Side-chain swaps in a minibinder against SUS1

The target is the transcription and mRNA export factor SUS1 of Cryptococcus neoformans.

Target sequence: MSHVDVTVDEATINAIRQRMLETGDWERIQKLLRAHLEESGWVDDLKDLAKEKARAQDVPNLENLVKQISESAAGMVSDNVKRDVMLEIESVLDREVDQA

Starting binder sequence: PTSLETMTANVARLIKEFKAQGFSDEEAFVKSMVIVVSANTIENTPRKRLGVLLKEYAKTPKGRKFILEALQ

All structures and binding outcomes described here are computed predictions, and none comes from an experiment.

The first candidate puts isoleucine in place of binder Leu53, methionine in place of Lys62 and arginine in place of Leu68. Predicted affinity is lower, so the starting design remains the current lead. Ile53 still rests against target Glu90. Met62 meets target Ala100 but cannot make lysine's hydrogen bond to the Asp98 backbone, and position 68 trades target Val6 for Val4. The binder's first helix also loses contacts, and no single swap can be blamed.

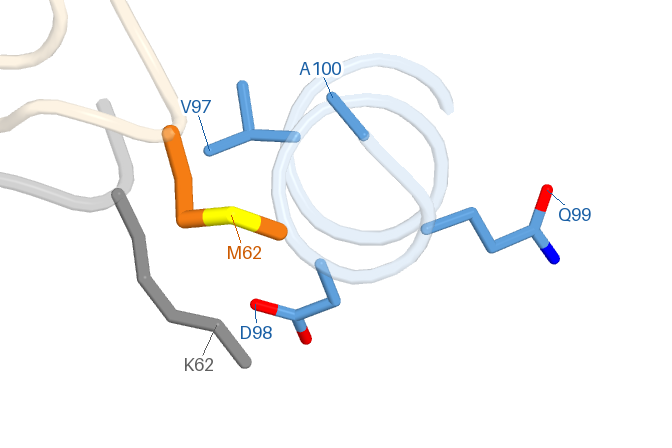
Methionine in place of Lys62 near target Asp98 and Ala100, with the old side chain gray, the new one orange and target residues blue. Throughout, dashed lines are the polar contacts of just the one model drawn; the text goes by what most predictions agree on, which may be fewer bonds.

With lysine in place of Ser38 and leucine in place of Arg64, predicted binding is greatly reduced. In the current lead, Ser38 lies against target Leu33 and Arg64 against target Val6. The candidate cannot be placed reliably on the target, so its contacts offer no explanation. Both swaps are dropped.

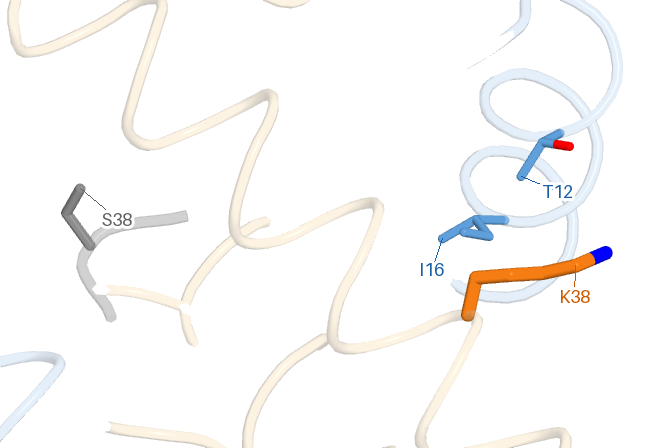
Lysine in place of Ser38 with target Thr12 and Ile16, the old binder overlaid on the new pose.

The next candidate has glutamate in place of Tyr57 and leucine in place of Phe66. Its predicted affinity is far lower, and it is discarded. Tyr57 normally contacts target Leu93 and Val97 and hydrogen-bonds to Asp94, while Phe66 covers target Ile16, Arg19, Leu93, Glu96 and Val97. No dependable pose emerges, but removing both rings and bringing a negative charge toward Asp94 plausibly suits this patch poorly.

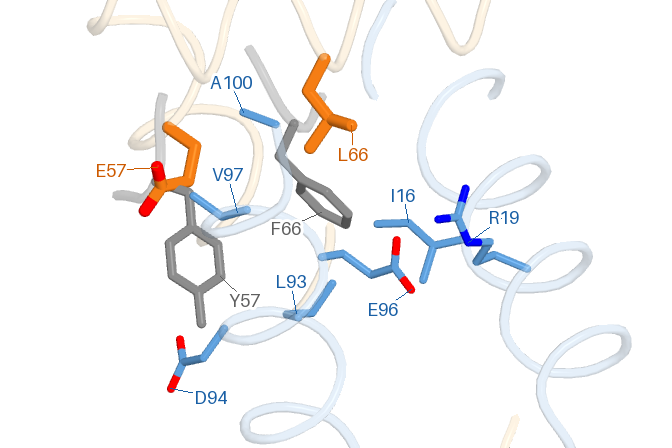
Glutamate in place of Tyr57 and leucine in place of Phe66, with target Leu93, Asp94 and Val97.

Leucine in place of Phe66, now paired with lysine in place of Ala39, leaves predicted binding essentially unchanged. Leu66 retains target Arg19, Leu93 and Val97, and position 39 only grazes target Gln30 with either side chain. This tolerance suggests that replacing Tyr57 was the main problem in the preceding candidate. The current lead stands.

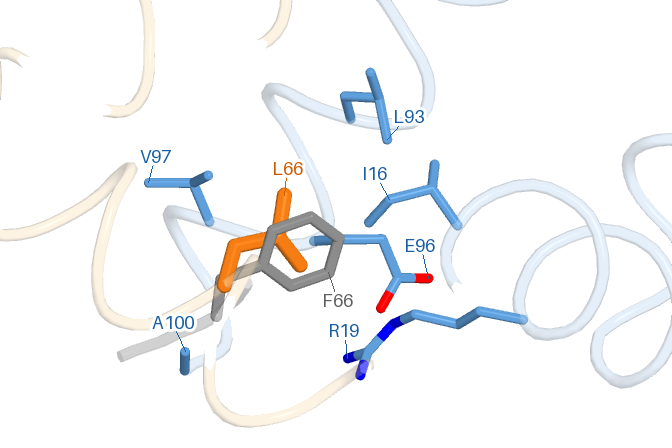
Leucine in place of Phe66 among target Ile16, Arg19, Leu93 and Val97.

Isoleucine in place of Thr45 and glutamine in place of Arg64 give higher predicted affinity. Ile45 keeps threonine's contact with target Lys82 and adds Met86, a suitable partner for a hydrophobic side chain. Gln64 gives up target Val6 and has no stable partner. Elsewhere, binder Pro46 gains target Trp26 and binder Leu53 gains target Leu93. The added nonpolar packing may account for the result, although the swaps are not tested apart. Both enter the current lead.

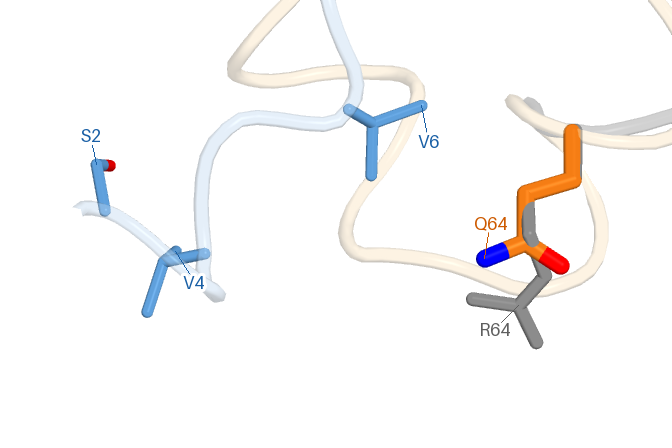
Glutamine in place of Arg64, with target Ser2, Val4 and Val6.

Another candidate combines lysine in place of Glu26, lysine in place of Ser38 and serine in place of Lys48. Predicted binding is sharply reduced, and none is kept. In the current lead, Glu26 forms a salt bridge with target Lys47, Ser38 touches target Leu33, and Lys48 has no consistent partner. Reversing the charge at position 26 could turn attraction into repulsion, but the new pose is too uncertain to confirm this.

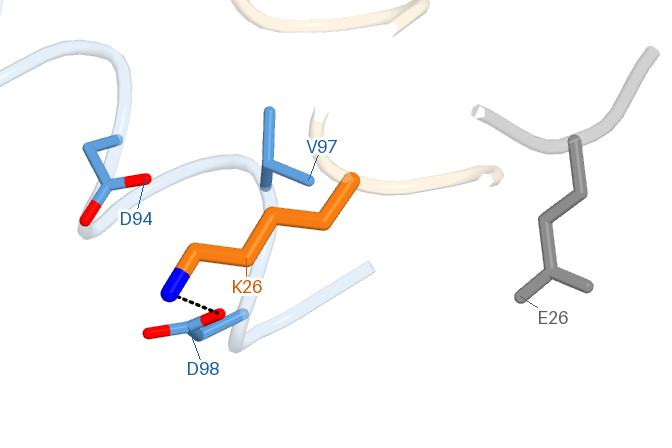
Lysine in place of Glu26 with target Asp94, Val97 and Asp98, the old binder overlaid on the new pose.

With isoleucine in place of Thr41 and phenylalanine in place of Ala70, predicted binding is improved. Position 41 moves from target Leu33 to Trp42 and Ala74, and the Phe70 ring settles against target Ala15, Ile16 and Arg19, which alanine scarcely reached. The whole binder shifts, bringing its Leu4 and Met7 onto target Val66. The gain could reflect either the larger hydrophobic groups or the new placement. This candidate becomes the current lead.

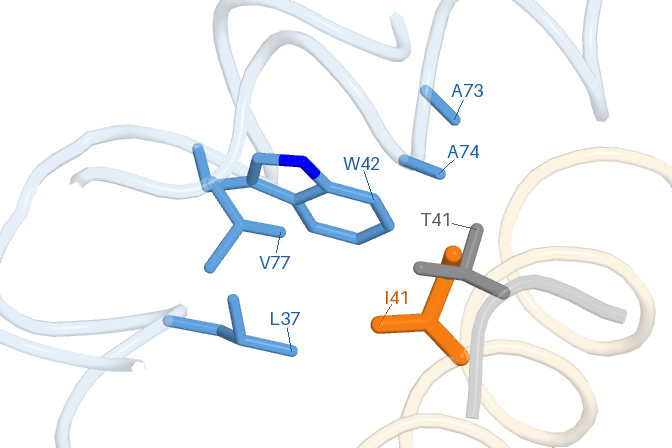
Isoleucine in place of Thr41 near target Trp42 and Ala74, the old binder overlaid on the new pose.

Leucine in place of both Pro46 and Arg49 yields about the same predicted affinity. Unlike proline, Leu46 has a backbone amide hydrogen, and its backbone bonds to target Gln30. It keeps target Leu33 and adds Arg34, but leaves Trp26, Ile29 and Val85. Leu49 removes a positive charge near target Lys82 and exchanges Met86 for Leu33 and Val77. The pose shifts, gains and losses apparently cancel, and neither swap is retained.

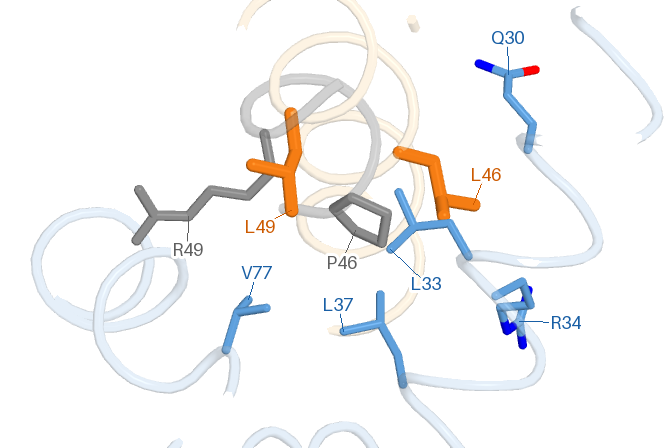
Leucines in place of Pro46 and Arg49 near target Gln30, Leu33 and Val77, the old binder overlaid on the new pose.

The following candidate has lysine in place of Ser38, threonine in place of Ile41 and alanine in place of Phe70. Predicted affinity is higher, making it the current lead. Lys38 and Thr41 both contact target Trp42, as their predecessors did, although position 41 loses target Ala74. Ala70 keeps only target Arg19, while binder Phe66 gains target Ile16.

Because two swaps restore starting residues, this sequence differs from the fifth candidate only by Lys38. Lysine therefore helps in this background, perhaps by laying its long chain along the tryptophan ring, and Ile41 and Phe70 are dispensable. The earlier losses involving Lys38 probably depended on the residues accompanying it.

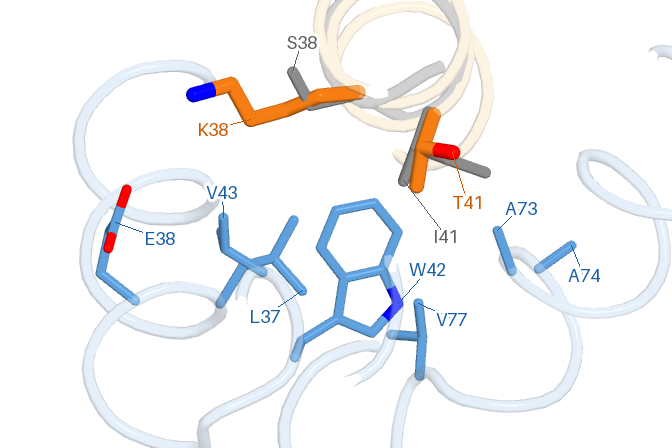
Lysine in place of Ser38 and threonine in place of Ile41, near target Glu38, Trp42 and Ala74.

Phenylalanine in place of Ile45, tyrosine in place of Lys65 and histidine in place of Leu71 leave predicted binding roughly unchanged. Phe45 keeps target Leu33 and Val77 and trades Val85 for Lys82. Tyr65 leans on target Ala100 where lysine made a hydrogen bond, and His71 bonds to target Thr12, which leucine only brushed. Loss of the salt bridge from binder Glu43 to target Arg17 may offset the gains. The candidate is set aside.

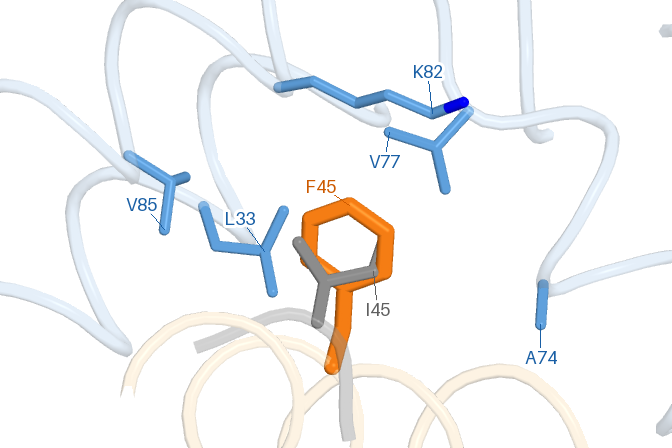
Phenylalanine in place of Ile45 among target Leu33, Val77, Lys82 and Val85.

For serine in place of Glu43 with lysine in place of Phe66, predicted affinity is little changed. Ser43 loses the salt bridge to target Arg17 and the hydrogen bonds to Trp26 and Gln30. Lys66 leaves the largely hydrophobic patch and forms salt bridges with target Glu90 and Asp94, which may compensate. The current lead is kept.

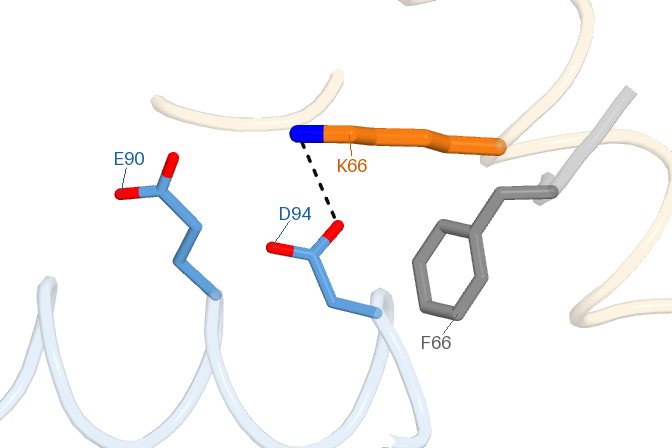
Lysine in place of Phe66 with target Glu90 and Asp94, the old binder overlaid on the new pose.

Tyrosine in place of Leu50, valine in place of Leu53 and tyrosine in place of Lys65 give much lower predicted affinity and are rejected. In the current lead, Leu50 sits among target Ile13, Ile16, Met20, Trp26, Ile89 and Leu93, while Leu53 spans target Met86, Ile89, Glu90 and Leu93. Lys65 bonds to the target Ala100 backbone, but tyrosine was tolerated there earlier, which points to the leucine swaps. Tyr50 may be too bulky and polar, or Val53 too short, though there is no trustworthy pose to check.

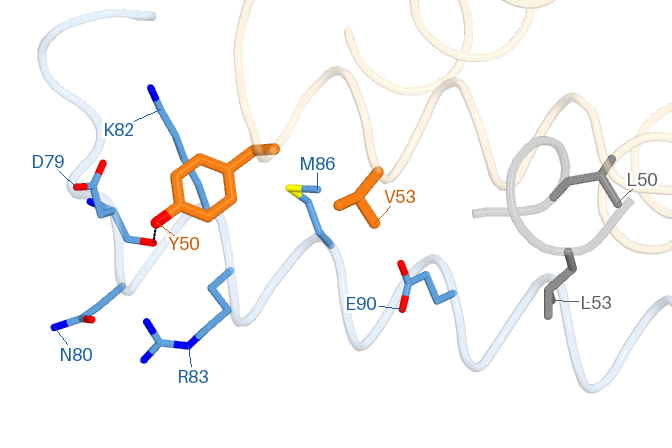
Tyrosine in place of Leu50 and valine in place of Leu53 with target Lys82, Met86 and Glu90, the old binder overlaid on the new pose.

With tyrosine in place of Phe29 as the only swap, predicted binding is reduced. Phe29 nestles among target Ala50, Ala54, Leu65 and Ile69. The candidate adopts a different pose, in which Tyr29 hydrogen-bonds to target Gln57 and touches Pro60. The nonpolar site probably accommodates the added hydroxyl poorly, and phenylalanine stays.

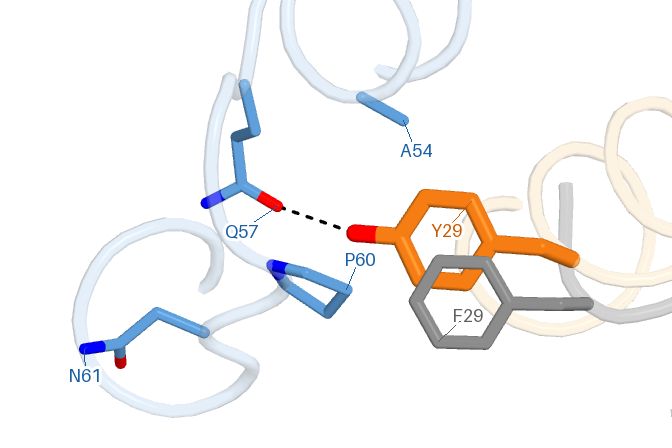
Tyrosine in place of Phe29 near target Ala54, Gln57 and Pro60, the old binder overlaid on the new pose.

Isoleucine in place of Pro46, also alone, gives higher predicted affinity and is adopted. Ile46 preserves proline's contacts with target Trp26, Ile29 and Leu33 and exchanges Val85 for Gln30. Binder Tyr57 also gains packing against target Asp94, although contacts with target Ile13 are lost elsewhere. Unlike the earlier Leu46, which came with a second swap, isoleucine stays on Trp26 and Ile29, and it may fill that hydrophobic site better than proline.

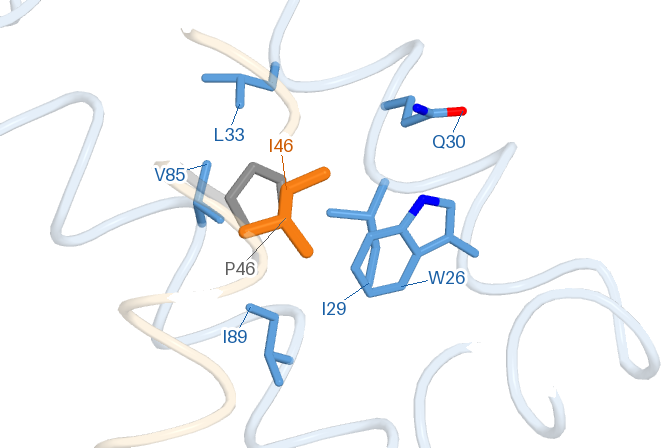
Isoleucine in place of Pro46 beside target Trp26, Ile29, Gln30 and Leu33.

This candidate is the best overall, with a confidently modelled interface and far higher predicted affinity than the starting design. It carries Lys38, Ile45, Ile46 and Gln64.

Final binder sequence: PTSLETMTANVARLIKEFKAQGFSDEEAFVKSMVIVVKANTIENIIRKRLGVLLKEYAKTPKGQKFILEALQ

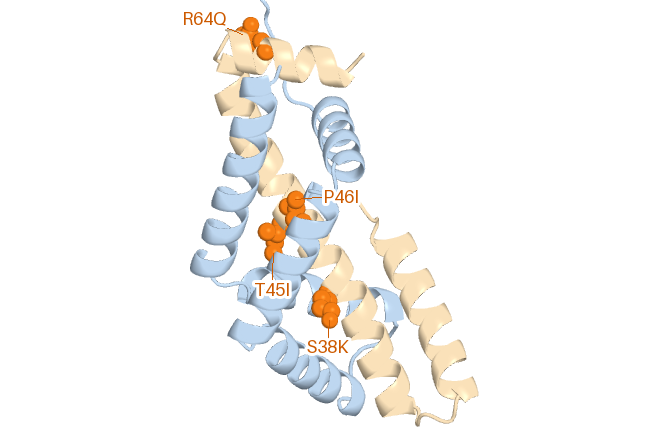
The final complex, with the target pale blue, the binder pale orange and side chains that differ from the start as orange spheres.

The predictions favor a binder whose long second helix presents a mostly hydrophobic face to SUS1. The clearest preferences are phenylalanine at binder position 29 against target Leu65 and Ile69, lysine at 38 against target Trp42, and isoleucine at 46 against target Trp26 and Ile29. Combined swaps suggest keeping a hydrophobic residue at 45, leucines at 50 and 53, tyrosine at 57 to pack and hydrogen-bond near target Asp94, and glutamate at 26 opposite target Lys47 or Arg55, depending on the pose.

Binder positions 43, 65 and 66 appear more tolerant, and extra bulk at 41 and 70 is unnecessary. The predictions disfavor a ring hydroxyl at 29 and, less certainly, a positive charge at 26, a negative charge at 57, and tyrosine at 50 together with valine at 53.